# Designing a minibinder for the sheet face of an S30EA-like ribosomal protein

An exposed β-sheet that mixes acidic, basic and nonpolar side chains poses an awkward problem: a binder must cover the greasy patches without stranding the charges beside them. The site considered here is such a surface, with its adjoining loops, on a sigma 54 modulation/S30EA-like ribosomal protein from Roseobacteraceae. The sequence may be a single domain of that protein.

Target: MHVEISTDNTINGSADLSAALTATIRHGLAHFEAHVTRVEAHLQDWNAGKSGPEDIECTLEVRLRGQRPVVTRAASETVEKATKEAAGKMKALLETTLGKLAEHR

Starting 82-residue minibinder: QSALDLLARSDAELLRFRYDRDGRPVSFRVRARSEREKRDAVAELLRRVRREAGPNAPAIVDAPDPSFFLSPRSGELYPIVN

This is the structural model for those sequences.
């Protein structure tokens, strides 16, 4: 599957960060690799440039073979936690959506 | 589209729109009670995001249940699933 990571300018995006987030997504969605063509992860920090509450959001858009895209979202204190939580929600969604194909049938 | 229909028919009266403009978060609220007002508000959000941030800048429409992801590239809404 092809994974794209997009961060707003206020998140210190780096090759190392992108690689770590990509690994988290690939791990979380590994059982669905045959069905997933593309994943886009959008990371946003709503407190950028100002002191205030931390609220980092990860929105995952997943494109499937022969089906409409599906989207999940999670918010957490860090980019990594938000991504892991959004991937976990996507896994659960895909288990329901693709269940007979994703597990053991 | 069915996601826009879902938003338009919802009980929401206040929508929160969020997107990045030049790397900075933009957030604002719009009062939209009728189906037409909600459709018009989303259309205006799409035009604003395309103009101010470009086709690759995703936008979020927060509503009571569900919230929505707006793709400026396609102009489509997708429900955000729990």

All structures and binding effects described here are computed, and none is measured. Every mutation is in the binder, and each variant is built on the running best and compared with it.

## p.Asp20Phe/p.Phe69Leu/p.Arg73Ser

Binder Asp20, on strand 1, lies near the target's like-charged Asp8, and the binder's loop residue Arg73 similarly faces target Arg63. Phe69, on strand 4, rests on target His42, Thr59, Glu61 and Val71. Predicted binding is improved, and this variant becomes the running best.

Phe20 packs against target Asp8, Gln44 and Trp46, Leu69 keeps only Val71, and Ser73 has no stable partner. Removing two repulsions while covering a tryptophan plausibly helps, though this variant cannot apportion the credit.

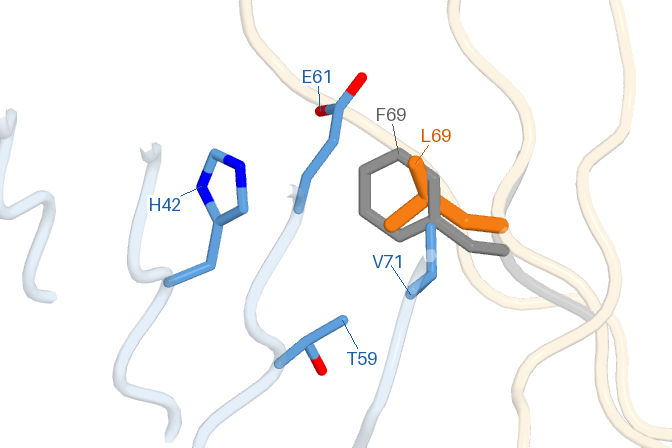
The p.Phe69Leu mutation beside target His42, Thr59, Glu61 and Val71, with the old side chain gray, the new one orange and target residues blue. Here and below, any dashes link polar atoms that lie close in one sampled model; the discussion ignores those that don't recur across predictions.

## p.Arg18Tyr/p.Asp22Ser/p.Asn82Ile

Binder Arg18, on strand 1, lies against target Trp46 and forms a salt bridge with Glu57, although target Arg73 is also close. The loop residues Asp22 and Asn82 only graze target Asn9 and Lys89, respectively. Computed binding goes down sharply, and the model cannot place the binder reliably. Losing Arg18, the best connected of the three, is a possible cause.

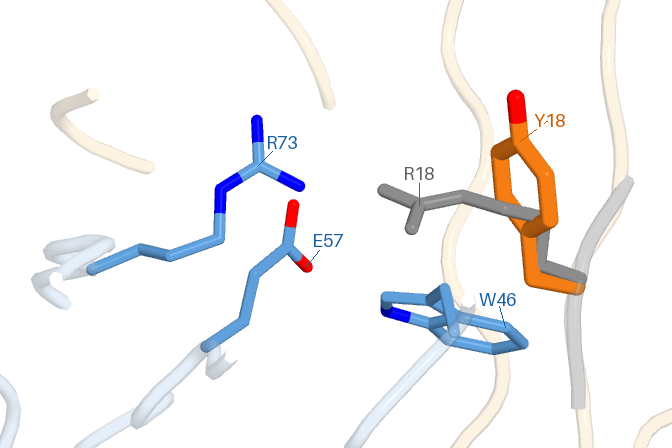
The p.Arg18Tyr mutation, overlaid on the earlier pose, with target Trp46, Glu57 and Arg73.

## p.Arg18Met/p.Tyr19Phe

Binder Arg18 and its contacts with target Trp46 and Glu57 are again in play, along with Tyr19, which brushes Trp46. The pair is expected to hurt. Met18 still lies on the tryptophan but cannot form the salt bridge, and Phe19 makes no lasting contact. The missing charge may matter, but neither mutation is tested alone.

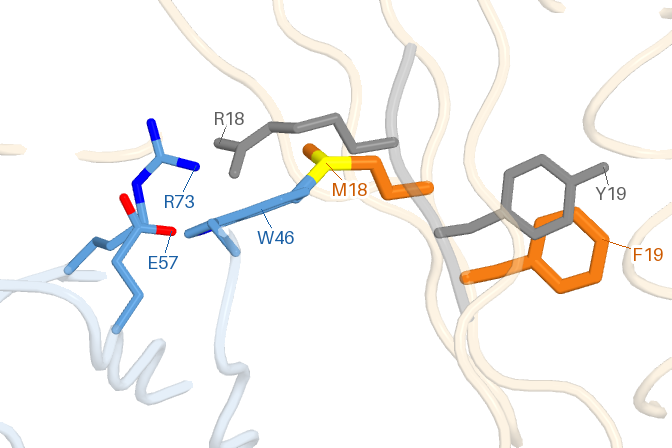
The p.Arg18Met/p.Tyr19Phe mutations with target Trp46, Glu57 and Arg73.

## p.Phe20Asp

Binder Phe20, which covers target Asp8, Gln44 and Trp46, reverts to its starting residue. The variant is far less likely to bind, by the model, and has no dependable pose. Position 20 therefore matters by itself, probably because aspartate both gives up the nonpolar packing and brings a negative charge back to Asp8.

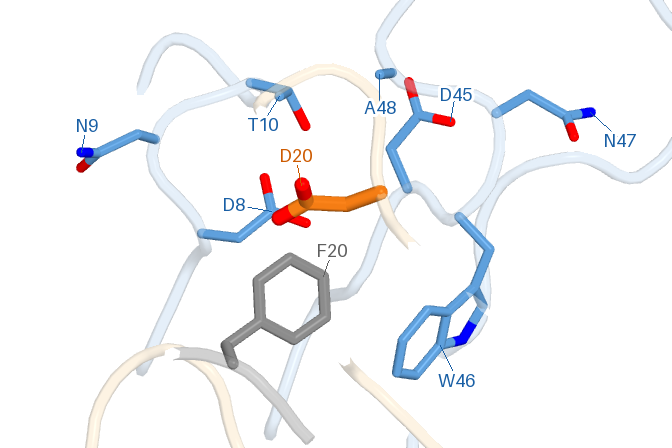
The p.Phe20Asp mutation, overlaid on the earlier pose, with nearby target residues including Asp8, Asn9 and Trp46.

## p.Pro25Leu

Binder Pro25, on strand 2, sits against target Trp46. Predicted binding is reduced with leucine. The contact survives, so the likely loss lies in proline's compact ring or its restraint on the backbone.

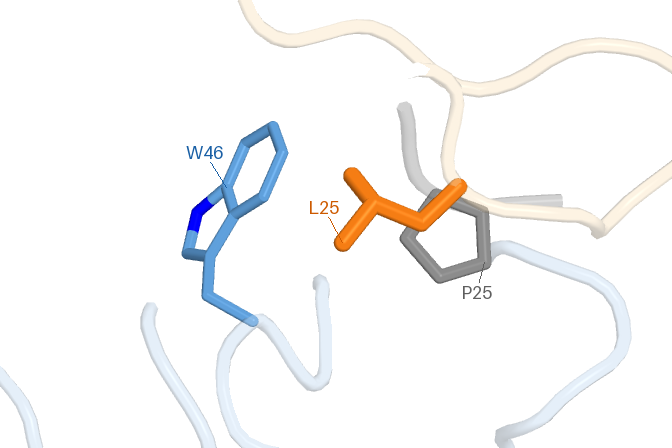
The p.Pro25Leu mutation beside target Trp46.

## p.Pro58Gln

Binder Pro58 lies in a loop and packs against target His42. Glutamine is predicted to be strongly deleterious, leaving the binder's placement uncertain. A flexible polar side chain may be a poor substitute for a rigid ring that shapes the loop.

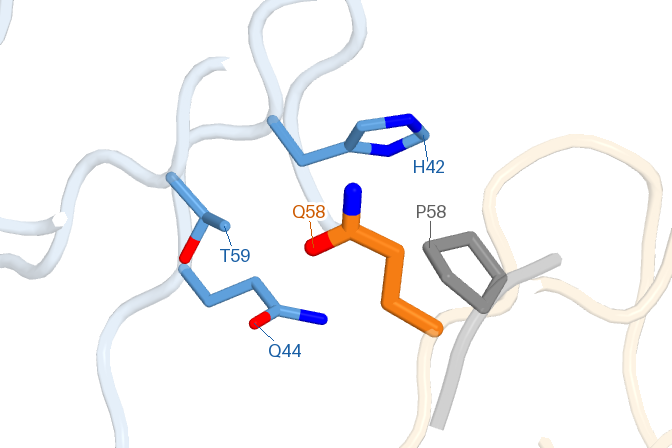
The p.Pro58Gln mutation with target His42, Gln44 and Thr59.

## p.Asp62Glu

Binder Asp62, on strand 3, forms a salt bridge with target Arg73. Computed binding goes up, and Glu62 is carried forward. The bridge persists, while binder Pro25 adds a contact with target Ala48 and binder Tyr78 adds one with Glu61. The extra methylene may let the charges pair while the surrounding surfaces settle closer.

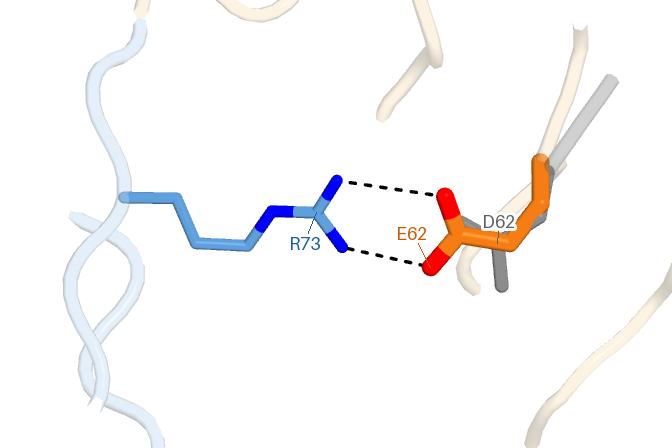
The p.Asp62Glu mutation beside target Arg73.

## p.Ser27Glu

Binder Ser27, on strand 2, has no consistent contact with the target. The mutation is predicted to be neutral, and the running best stands. Glu27 finds no partner either, so its charge presumably has little to act on.

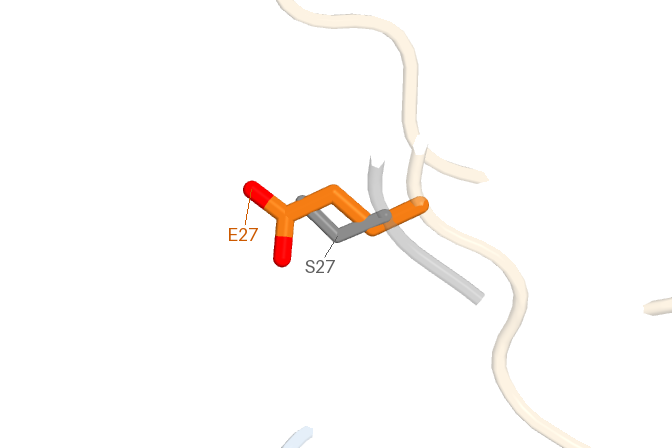
The p.Ser27Glu mutation, with no target residue near enough to draw.

## p.Asp65Asn

The binder's loop residue Asp65 makes no sustained target contact. Predicted binding is essentially unchanged, and Asp65 stays. Asparagine also remains clear of the target, suggesting that this charge contributes little.

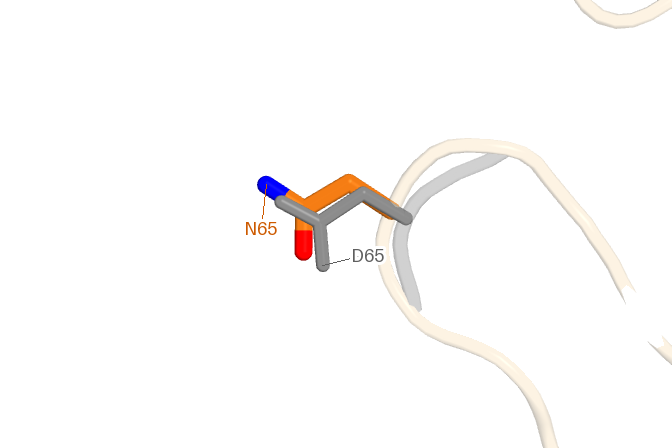
The p.Asp65Asn mutation, with no target residue in drawing range.

## p.Val26Ile/p.Tyr78Leu/p.Ile80Trp

Binder Val26, on strand 2, only skims target Trp46. Tyr78, on strand 5, covers target Glu61, Pro69 and Val71, and the loop residue Ile80 lies along Val71, Thr72 and Arg73. Together the mutations are expected to hurt badly, and no credible pose emerges. Shrinking one well-packed side chain while enlarging another could spoil the fit around Val71, but the individual effects are unresolved.

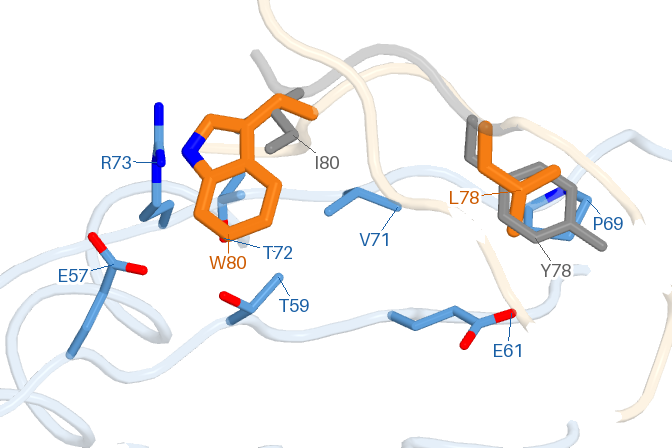
The p.Tyr78Leu/p.Ile80Trp mutations, overlaid on the earlier pose, with target residues including Glu61, Pro69, Val71 and Arg73.

## p.Pro25Ile

Binder Pro25 now touches both Trp46 and Ala48 of the target. With isoleucine, computed binding drops steeply. Only the Trp46 contact remains. As with leucine, a bulkier, branched side chain seems unable to reproduce proline's geometry.

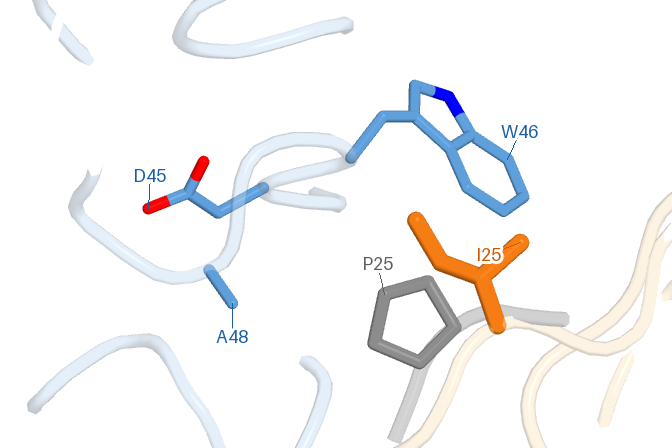
The p.Pro25Ile mutation with target Asp45, Trp46 and Ala48.

## p.Pro58His

In the running best, binder Pro58 rests on target His42, and its backbone hydrogen-bonds to Gln44. Histidine makes the design less likely to bind, by the model. His58 packs on His42 and hydrogen-bonds to both residues, but binder Pro25 loses target Ala48. The polar contacts apparently do not make up for proline's shape, consistent with the glutamine result.

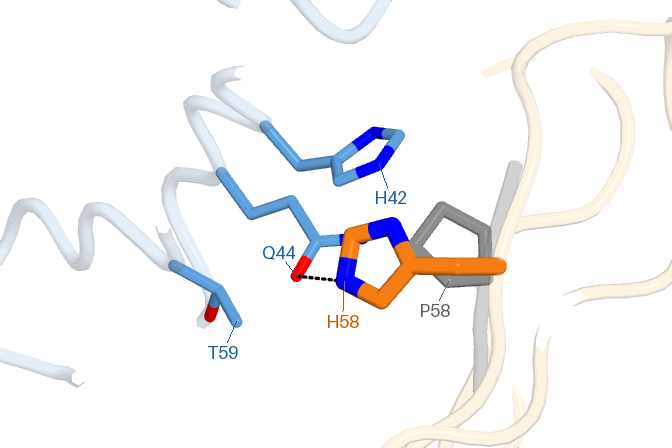
The p.Pro58His mutation with target His42, Gln44 and Thr59.

## p.Leu46Arg

Binder Leu46 belongs to helix 2 and has no steady hold on the target. The mutation is predicted to be beneficial and joins the running best.

Arg46 does not engage the target either. Elsewhere, binder Leu69 gains packing on target Glu61, Ser71 hydrogen-bonds to that glutamate, and Pro72 meets target His42. The effect appears indirect, and the contacts do not reveal how it arises.

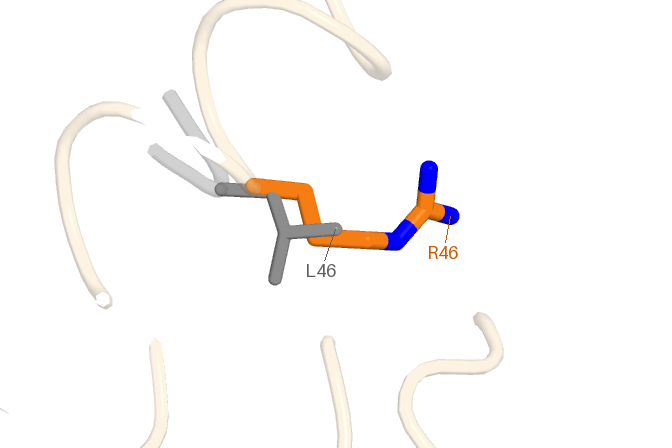
The p.Leu46Arg mutation, with no target residue close enough to show.

## p.Phe20Leu/p.Val81Ala

Binder Phe20 packs on target Asp8, Gln44 and Trp46. Val81, in the C-terminal loop, makes a backbone-to-backbone hydrogen bond with target Val71 and touches Leu93. The pair is expected to help, giving a new running best.

Both smaller residues keep those contacts. Binder Ser67 gains a hydrogen bond to target Arg73, and Leu69 reaches target His42. Less bulk may allow closer seating, though either mutation could be responsible.

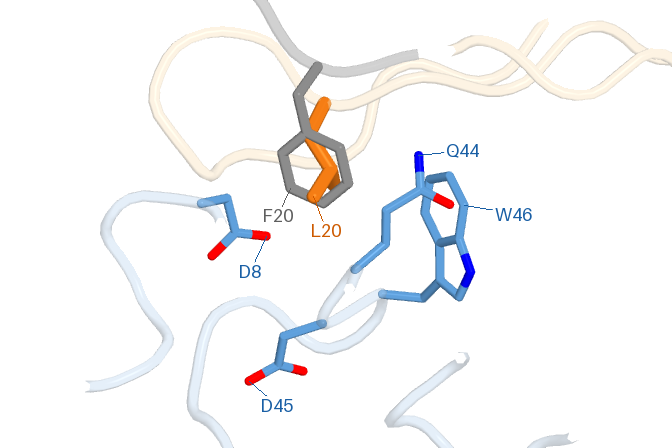
The p.Phe20Leu mutation with target Asp8, Gln44, Asp45 and Trp46.

## p.Leu20Tyr

Binder Leu20 occupies the patch formed by target Asp8, Gln44 and Trp46. Predicted binding is greatly reduced with tyrosine.

Tyr20 keeps the packing and hydrogen-bonds to Asp8 and the backbone of Asp45 and Trp46. Binder Arg18 regains its bridge to target Glu57, which had lapsed, while Leu69 loses His42. Since phenylalanine is accommodated earlier, the hydroxyl is the likelier culprit than the ring, perhaps because it is costly to bury or shifts the binder.

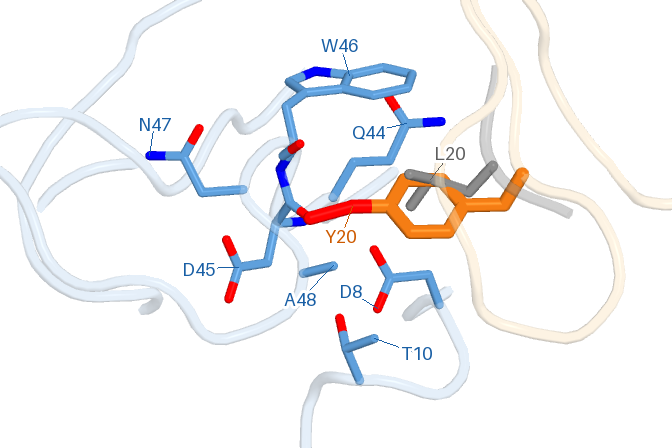
The p.Leu20Tyr mutation among target residues including Asp8, Gln44, Asp45 and Trp46.

## p.Ala12Asp

Binder Ala12 sits in a loop without a regular target partner. Aspartate is predicted to be highly deleterious. Asp12 also makes no stable contact, although binder Arg18 again bridges to target Glu57 and Leu69 leaves His42. These shifts do not explain so large an effect, which may originate in the binder's own fold.

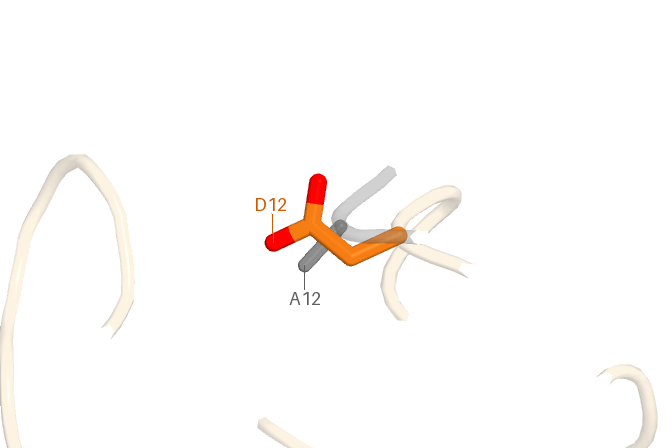
The p.Ala12Asp mutation, with no target residue near enough to appear.

## p.Tyr19Leu

Binder Tyr19 has only a glancing contact with target Trp46. Computed binding stays about level, so tyrosine is retained. Leu19 touches Trp46 just as lightly. A new backbone hydrogen bond between binder Gly23 and target Asn9 may offset the packing that Leu20 loses on Gln44 and Leu69 loses on His42.

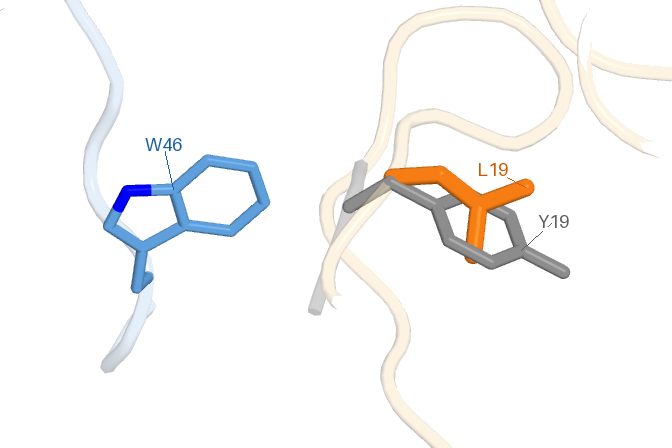
The p.Tyr19Leu mutation beside target Trp46.

## p.Pro25Arg/p.Pro58Gly/p.Leu69Phe

Binder Pro25 rests on target Trp46 and Pro58 on His42, while Leu69 spans His42, Thr59, Glu61 and Val71. The combination is less likely to bind, by the model.

Arg25 keeps Trp46, Gly58 merely grazes Gln44, and Phe69 holds only His42 and Thr59. Binder Arg18 recovers target Glu57, but Glu62 and Ser67 both release target Arg73, and Ile80 loses Val71. The decline fits the earlier proline replacements, so it cannot be pinned on Phe69.

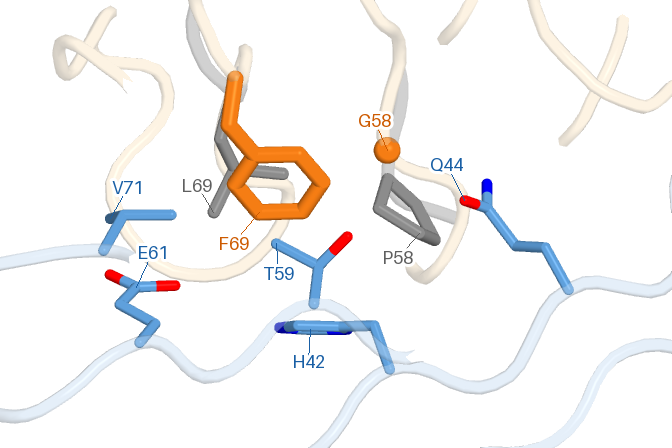
The p.Pro58Gly/p.Leu69Phe mutations with target His42, Gln44, Thr59, Glu61 and Val71.

## The best design and what the target favors

The best design overall carries p.Asp20Leu/p.Leu46Arg/p.Asp62Glu/p.Phe69Leu/p.Arg73Ser/p.Val81Ala. Its predicted binding is greatly improved over the start, and its interface is modelled with confidence.

Final sequence: QSALDLLARSDAELLRFRYLRDGRPVSFRVRARSEREKRDAVAELRRRVRREAGPNAPAIVEAPDPSFLLSPSSGELYPIAN

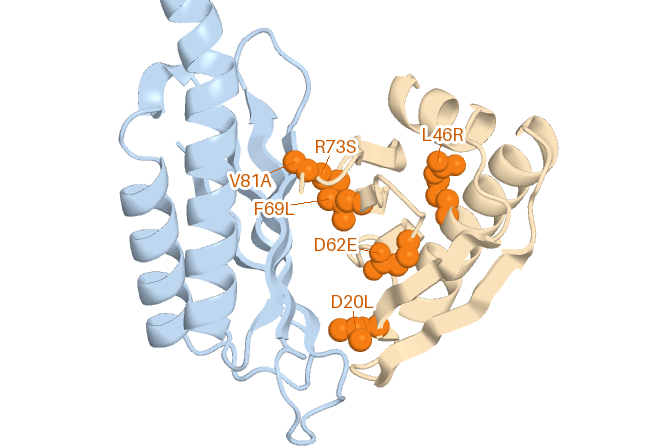
The whole final complex, with the target pale blue, the binder pale orange and side chains that differ from the start as orange spheres.

Around target Trp46, the predictions favor a nonpolar residue at binder position 20, leucine or phenylalanine, flanked by Arg18 and Pro25. Binder Arg18 packs on the tryptophan but has no Glu57 salt bridge in the best design, so that bridge appears dispensable.

Across the sheet, they favor binder Pro58 against target His42, with Leu69, Tyr78 and Ile80 clustered around target Val71. A small residue at binder position 81 suffices to pair with Val71's backbone and touch Leu93. The evidence for these last four positions comes only from combined mutations.

The target's charges are met by binder Glu62 and Ser67 at Arg73, by binder Ser71 at Glu61, and by binder Ser73, which now hydrogen-bonds to Glu40 and Arg63. Away from the interface, the model prefers arginine to leucine at binder position 46.

The predictions argue against aspartate or tyrosine at binder position 20, aspartate at 12, and replacing Pro25 or Pro58. Extra hydrogen bonds alone are a poor guide here: the model appears to favor close nonpolar packing and prolines left in place, with polar groups set opposite the target's charges.